Side-chain swaps in an antibody against a molybdopterin synthase sulfur carrier

Our target is the sulfur carrier subunit of molybdopterin synthase from Bacteroidota. The site spans several strands, neighboring loops, a bit of helix and the C-terminal tail.

Here is the target: MKVRVKYFGMIAESAGRNEEILELEQGFSLKKLKNQQVQKYQIIDPDSVQLAVNQNLNKEVELKDGDEVAFLPPFAGG

And here is our starting binder, an antibody Fv: VH: QITLKESGPTLVKPTQTLTLTCTFSGFDESITAVMDSWIRQPPGKALEWLASILPDNIKAYNPSLKSRLTVTKDTSKNQVVLTMTNMDPVDTATYYCARAELSGMAYWGQGTLVTVSS VL: DIQMTQSPSSLSTSVGDRVTITCRASQDISKGLAWYQQKPGKAPKLLIYDASTLQSGVASRFSGSGSGTDFTFTISSLQPEDVATYFCQQRFIFPLTFGQGTKLEIK

Predicted structure:
């Protein structure tokens, strides 16, 4: 399945890109994707990284073909 | 010069829908990595986070209120809108909008008191 | 959800004194903590983010420290204009949560 991954702020700087398309095996979990990309790009402070699937942060979802996953850094106040 | 301003009704009746608009002025439009939030404070009580819009129109809601909340953003108007359904007297509070930037800058509106009463 | 426990709930002290307020998170939030000042009838003002980084334009008598679960906010020498309620907020994981506040008064 193909998943579009987007990176924001300092995460995009670490990845050297704003987005990419990944070919993943069927049933690939969101947690596994986070761990893979954190290791691949040496993302600092990985526990602070939040993932959104199709623009929703509170989704507990299996990834499916055509999904978009955003890697978000923490924000200052407000 | 930089301001956020909450606008909308100050009195609503129980069961009505509240719509609040936050208008942003004086911000650098090239800074797009921002989080815009709605927070409320009942009189004399703690702050309660309601909802946020993050980059790429990513949304987060307070899970205890999620069924009642909708947040939208119109960047062409520099506005963020909160809709809260089925208002109750316990929702009486000052409602704030706020913006956080990755660079550490944070801005709050002056707030608007919304009273829910018959 | 991450609960923020703030202490003391109120504090009365003298101009020039050192003020210390603590905030404890129910789980590890790394440095994802902010401190706010709120004066009566006003919106909160961000003083410190990332646990220890002073916001631009904030006086140097304000400081923050800590990581993980235990955080400290300090006013090195209390000034009359510092009378306010102070809040911590975790910004590590949604839902975002605030401490209940510390009301600071001058004797």
């Amino acid at each position: 399945m193909k998943v579009r991954v987007k990176y924001f702020g300092m995460i995009a700087e670490s990845a050297g890109r704003n987005e990419e398309i990944l070919e993943l095996e069927q049933g690939f979990s969101l947690k596994k994707l986070k761990n893979q990309q954190v290791q691949k790009y040496q993302i600092i402070d990985p526990d602070s990284v939040q993932l959104a699937v199709n623009q929703n942060l509170n989704k507990e979802v299996e990834l499916k073909d055509g999904d978009e996953v955003a890697f978000l850094p923490p924000f200052a106040g407000g | 010069q930089i301001t956020l301003k909450e606008s909308g009704p100050t009195l609503v009746k129980p069961t009505q829908t509240l719509t609040l608009t936050c208008t942003f002025s004086g911000f650098d439009e090239s800074i797009t990595a921002v989080m815009d939030s709605w927070i409320r404070q009942p009189p004399g009580k703690a702050l309660e986070w309601l909802a946020s819009i993050l980059p790429d129109n990513i949304k987060a809601y307070n899970p205890s209120l999620k069924s009642r909340l909708t947040v939208t953003k119109d960047t062409s108007k520099n506005q963020v809108v909160l809709t809260m359904t089925n208002m109750d007297p316990v929702d009486t509070a000052t409602y704030y909008c706020a913006r956080a930037e990755l660079s550490g800058m944070a801005y709050w509106g002056q707030g608007t008191l919304v009273t829910v009463s018959s | 959800d991450i609960q923020m426990t703030q202490s003391p709930s109120s504090l009365s002290t003298s101009v020039g004194d050192r003020v210390t307020i603590t905030c404890r998170a129910s789980q590890d939030i790394s440095k994802g903590l902010a401190w706010y000042q709120q004066k009566p009838g006003k919106a909160p003002k961000l003083l410190i983010y990332d646990a220890s980084t002073l916001q631009s334009g904030v006086a140097s008598r304000f400081s923050g420290s800590g990581s993980g679960t235990d955080f400290t906010f300090t006013i090195s020498s209390l000034q009359p204009e510092d009378v306010a309620t102070y809040f911590c907020q975790q910004r590590f994981i949604f839902p975002l949560t605030f401490g209940q506040g510390t009301k600071l008064e001058i004797k």

Numbering runs sequentially along each chain. Every structure and every effect on binding here is computed rather than measured.

At the outset, heavy-chain CDR-H2 lies against the target's strands and the loop carrying Gln55 and Leu57. The target's tail, Phe75 through Gly78, reaches between the antibody's chains. Each step makes a swap in the working design, our best so far, and is judged against it.

1. Light-chain Phe94Tyr, in CDR-L3, has a neutral influence on predicted binding. Either ring rests against target Leu57, and the added hydroxyl finds no partner on the target. Light-chain Leu46 picks up target Ala76, without evident benefit. We keep phenylalanine.

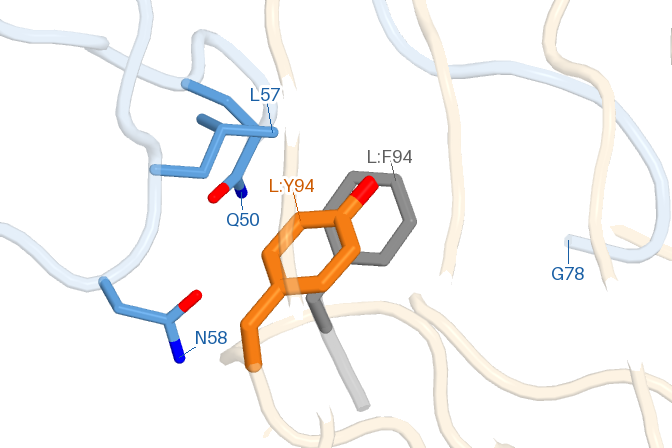
Light-chain Phe94Tyr near target Gln50 and Leu57, with the old side chain gray, the new one orange and target residues blue. Each close-up shows one of several predicted models, with close polar atoms joined by dashes; the text follows the consensus of the predictions, so the two can differ.

2. Here is the binder carrying heavy-chain Ala60Asp, which falls far below the working design in predicted binding. This CDR-H2 alanine only grazes target Leu57, and with aspartate the complex cannot be modelled reliably. A larger, charged group beside a leucine is plausibly costly, though we have no trustworthy contacts to check. Alanine stays.

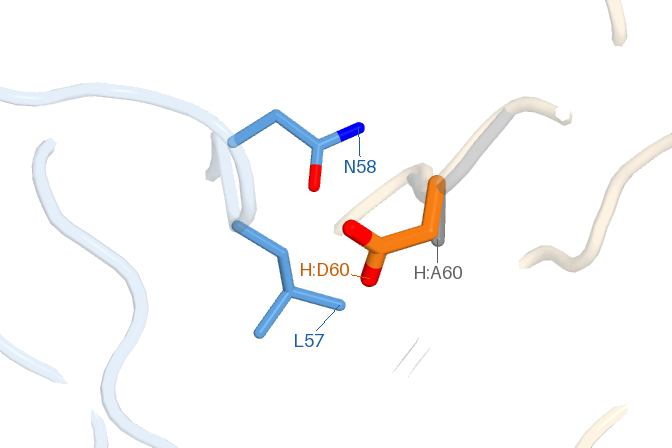
Heavy-chain Ala60Asp, laid onto the earlier design's pose, beside target Leu57 and Asn58.

3. Heavy-chain Ala33Glu is predicted to make the antibody bind better. In CDR-H1, alanine hardly reaches target Phe75, whereas glutamate hydrogen-bonds to the backbone of target Gly9. Light-chain Ile93 and Phe94 also gain contact with target Gln50, so the benefit may reflect both longer reach and a resettled interface. We carry glutamate forward.

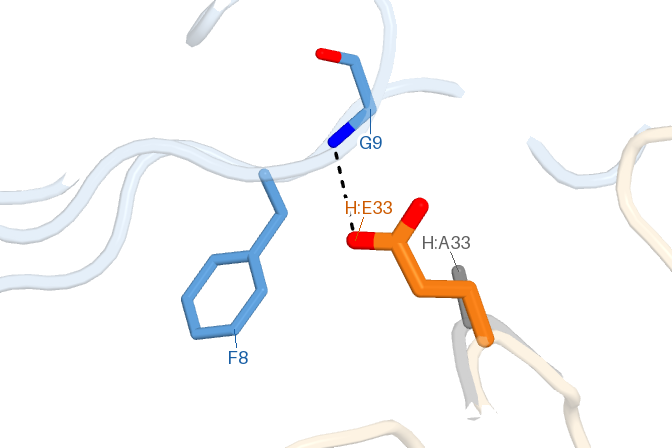
Heavy-chain Ala33Glu with target Phe8 and Gly9.

4. For heavy-chain Asp56Glu, the computed verdict on binding is unfavorable. Both acids, in CDR-H2, form a salt bridge with target Lys6, lean on target Phe8 and hydrogen-bond through their backbone to target Gln55. Glutamate even escapes the nearby like charge of target Glu68, so the contacts do not explain the loss. We retain aspartate.

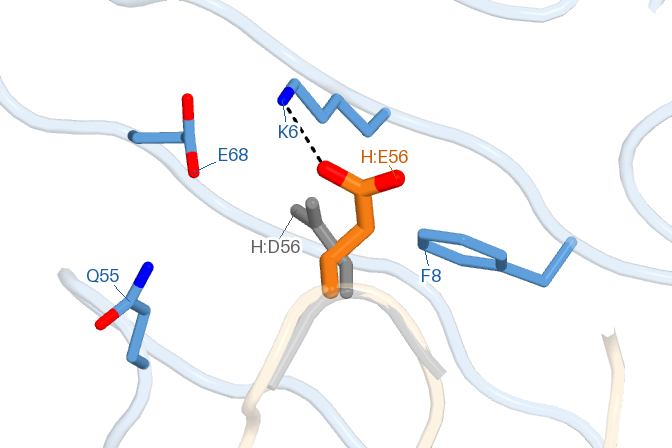
Heavy-chain Asp56Glu among target Lys6, Phe8, Gln55 and Glu68.

5. If the binder acquires heavy-chain Ala60Val, we expect a less stable complex. Alanine now sits against target Leu57, as does valine, but light-chain Phe94 loses its backbone hydrogen bond to target Gln50. Since valine is uncharged, bulk may be the problem it shares with aspartate. We leave this swap behind.

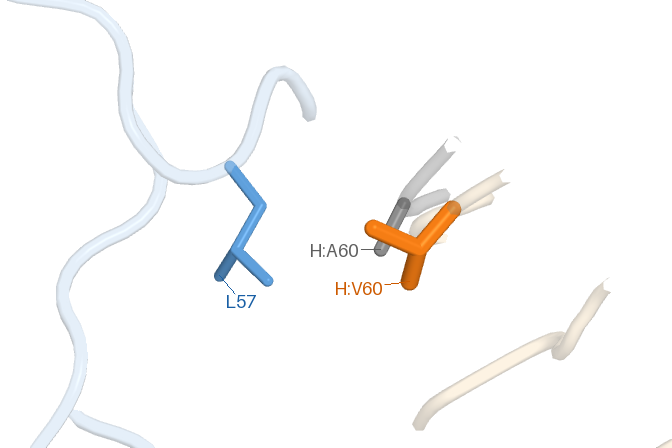
Heavy-chain Ala60Val next to target Leu57.

6. Light-chain Phe92Tyr, in CDR-L3, neither helps nor hurts modelled binding. The ring keeps its place against target Asp47 and Ser48, adding hydrogen bonds to target Asp45 and the backbone of target Ser48. Those bonds may only repay the cost of taking polar groups out of water. Phenylalanine remains.

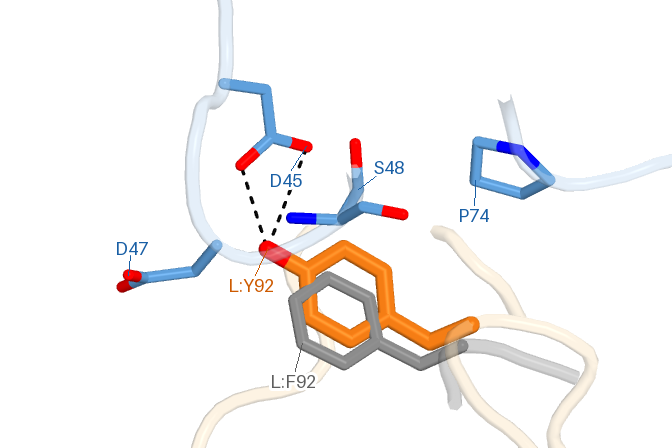
Light-chain Phe92Tyr with target Asp45, Asp47 and Ser48.

7. Now consider light-chain Gly32Tyr, which outperforms the working design in predicted binding. Glycine at this CDR-L1 position has no lasting contact with the target. Tyrosine lies against target Asp45, Ser48 and Pro74, and hydrogen-bonds to that aspartate. The likely advantage is a whole ring covering surface that glycine cannot reach. Tyrosine joins the working design.

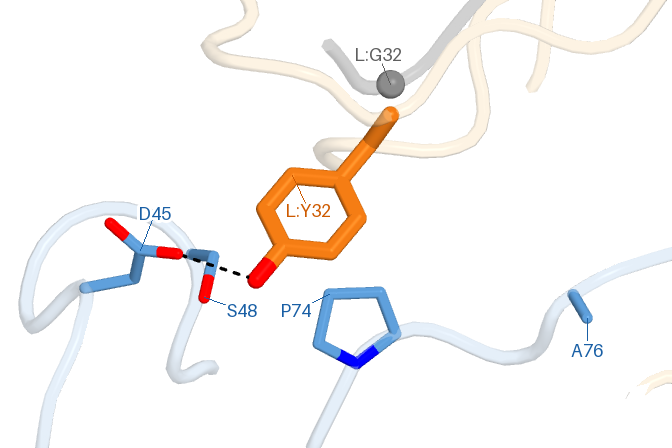
Light-chain Gly32Tyr with target Asp45, Ser48 and Pro74.

8. Light-chain Arg91Pro makes the antibody bind worse in the model. From CDR-L3, arginine hydrogen-bonds to the backbone of target Phe75, Ala76 and Gly77. Proline cannot donate such bonds and touches only Phe75 on the target, while light-chain Tyr36 loses its bond to target Gly78. The tail probably ends up less well supported, and we do not adopt proline.

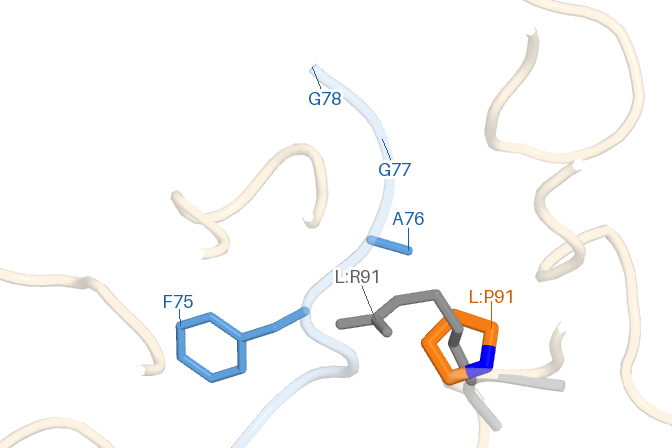
Light-chain Arg91Pro beside the target's tail, Phe75 through Gly78.

9. Evaluating heavy-chain Ala60Phe gives an unfavorable prediction for binding. The ring keeps alanine's contact with target Leu57 and extends to target Leu72, but light-chain Phe94 loses its own hold on target Leu57. Together with aspartate and valine, this suggests a space too tight for larger side chains. We stay with alanine.

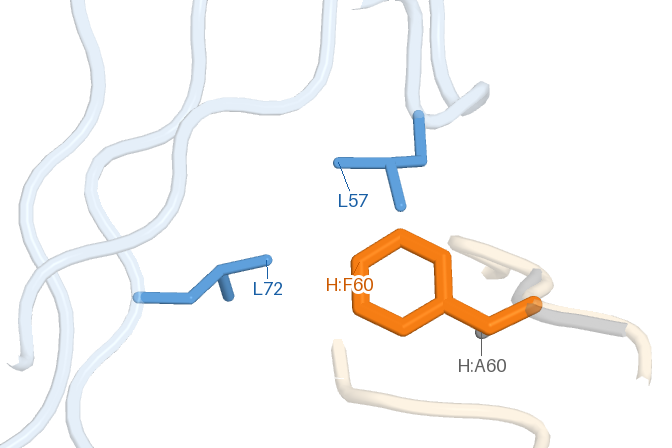
Heavy-chain Ala60Phe near target Leu57 and Leu72.

10. With heavy-chain Ile58Tyr, the complex is expected to be far less stable. This CDR-H2 isoleucine nestles among target Ala52, Gln55 and Leu72, while the tyrosine variant yields no dependable binding arrangement. We can only infer that a long, rigid ring fits poorly where a compact aliphatic group sits. Isoleucine stays.

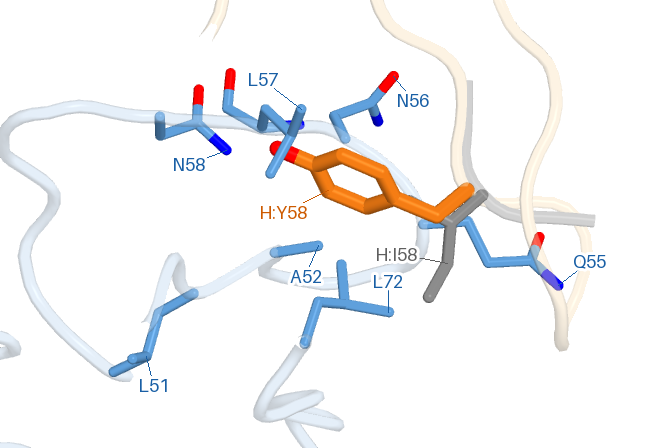
Heavy-chain Ile58Tyr, laid onto the earlier design's pose, among target Ala52, Gln55, Leu57 and Leu72.

11. Heavy-chain Asn57Asp, also in CDR-H2, is neutral for computed binding. Amide and acid alike just brush target Gln55, so the new charge seems to have little to act on. The working design is unchanged.

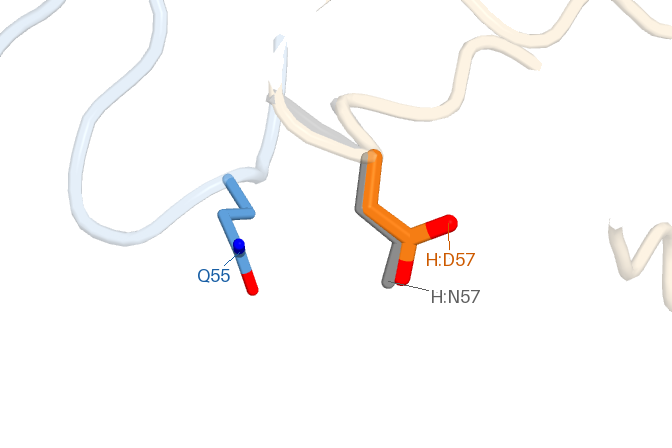
Heavy-chain Asn57Asp beside target Gln55.

12. Here the binder carries heavy-chain Leu54Tyr, and it underperforms the working design in predicted binding. Leucine, in CDR-H2, contacts target Leu72 and Phe75. Tyrosine keeps these and adds target Leu57, but light-chain Ile93 parts from target Gln50. Perhaps the larger ring nudges the interface out of register. We keep leucine.

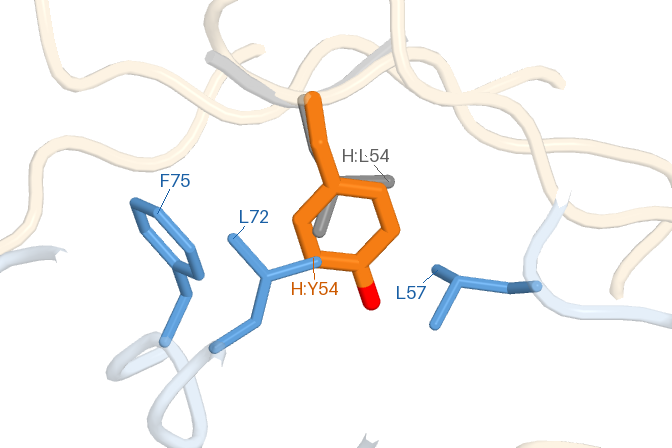
Heavy-chain Leu54Tyr with target Leu57, Leu72 and Phe75.

13. Heavy-chain Asp56Ser leaves the antibody binding about the same in the model. Serine preserves the backbone bond to target Gln55 but gives up the salt bridge to target Lys6 and the contact with target Phe8. Relief from the charge of target Glu68 might compensate, although similar relief does not rescue glutamate. The salt bridge appears dispensable, but aspartate stays.

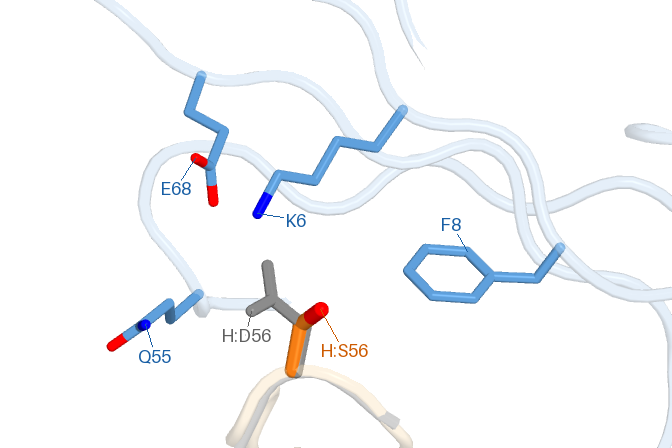
Heavy-chain Asp56Ser among target Lys6, Phe8, Gln55 and Glu68.

14. For light-chain Ile93Leu, the computed call on binding is neutral. Both isomers rest on target Gln50 from CDR-L3, suggesting that this contact is indifferent to where the side chain branches. We retain isoleucine.

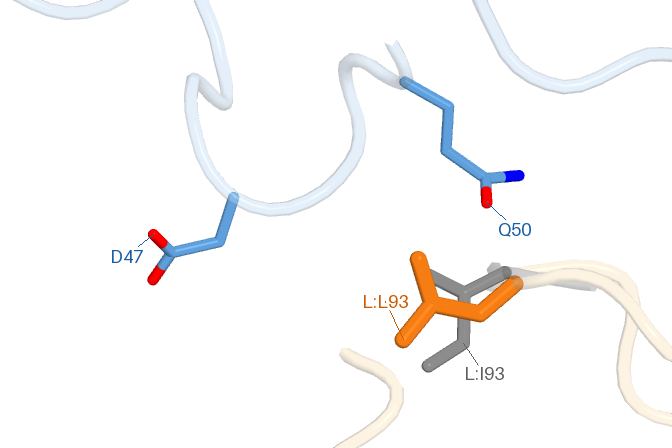
Light-chain Ile93Leu near target Asp47 and Gln50.

15. Give the binder heavy-chain Ala100Leu, and the complex is predicted to be about as stable as before. In CDR-H3, leucine keeps alanine's contact with target Gly77 and also reaches target Phe75. However, heavy-chain Glu33 loses its bond to target Gly9, heavy-chain Leu54 leaves target Leu72, and light-chain Tyr32 no longer presses against target Asp45. Gains and losses seem to cancel, so alanine remains.

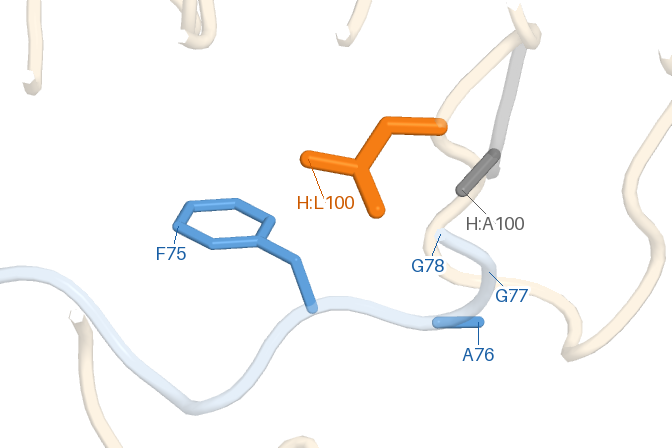
Heavy-chain Ala100Leu alongside target Phe75 through Gly78.

16. Light-chain Arg91Tyr favors predicted binding. Arginine's hydrogen bonds to the tail give way to a ring lying against target Pro74, Phe75 and Ala76. Meanwhile, heavy-chain Met35 gains contact with target Gly78, heavy-chain Leu102 meets target Pro73, and heavy-chain Trp108 hydrogen-bonds to the backbone of target Gly77. Broad aromatic packing, with help from these neighbors, apparently more than replaces arginine's bonds, which the much smaller proline cannot do. We adopt tyrosine.

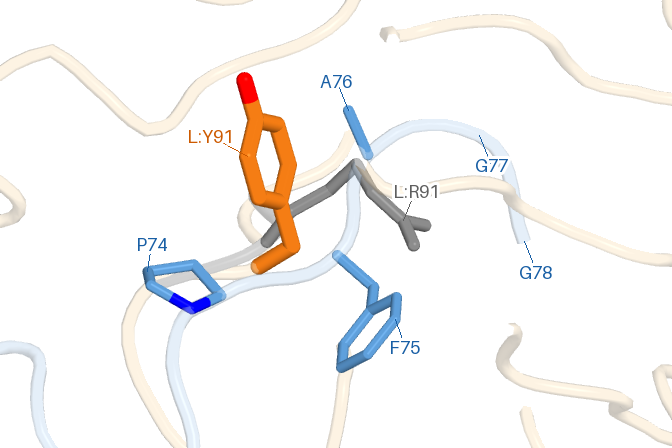
Light-chain Arg91Tyr alongside target Pro74 through Gly78.

The best design of the series thus combines heavy-chain Ala33Glu with light-chain Gly32Tyr and Arg91Tyr. Its predicted binding is far better than the start's, and its interface is modelled with confidence.

Here is its sequence: VH: QITLKESGPTLVKPTQTLTLTCTFSGFDESITEVMDSWIRQPPGKALEWLASILPDNIKAYNPSLKSRLTVTKDTSKNQVVLTMTNMDPVDTATYYCARAELSGMAYWGQGTLVTVSS VL: DIQMTQSPSSLSTSVGDRVTITCRASQDISKYLAWYQQKPGKAPKLLIYDASTLQSGVASRFSGSGSGTDFTFTISSLQPEDVATYFCQQYFIFPLTFGQGTKLEIK

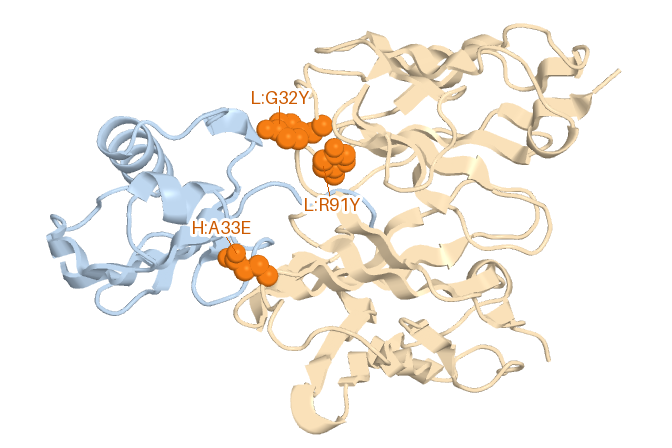
The whole final complex, with the target pale blue, the binder pale orange and side chains that differ from the start as orange spheres.

So what does this target want? The predictions favor tyrosines at light-chain positions 32 and 91, both meeting target Pro74, with the first reaching target Asp45 and the second following the tail. They also favor glutamate at heavy-chain position 33, within reach of the backbone of target Gly9. Around target Phe75, the favored design offers hydrophobic heavy-chain Met35, Leu54, Pro55 and Leu102. The target's terminal glycines find hydrogen-bond partners in heavy-chain Trp108 and light-chain Tyr36 and Gln89, though no swap tests those partners.

Facing target Leu57 and Leu72, the predictions prefer compact aliphatic groups: heavy-chain Leu54, Ile58 and a small Ala60. They argue against aromatic rings at those positions, valine or aspartate at heavy-chain 60, glutamate at heavy-chain 56, and proline at light-chain 91. Extra hydroxyls on light-chain Phe92 or Phe94 make little computed difference. Overall, the predictions favor covering open target surface while leaving the already snug CDR-H2 patch uncrowded.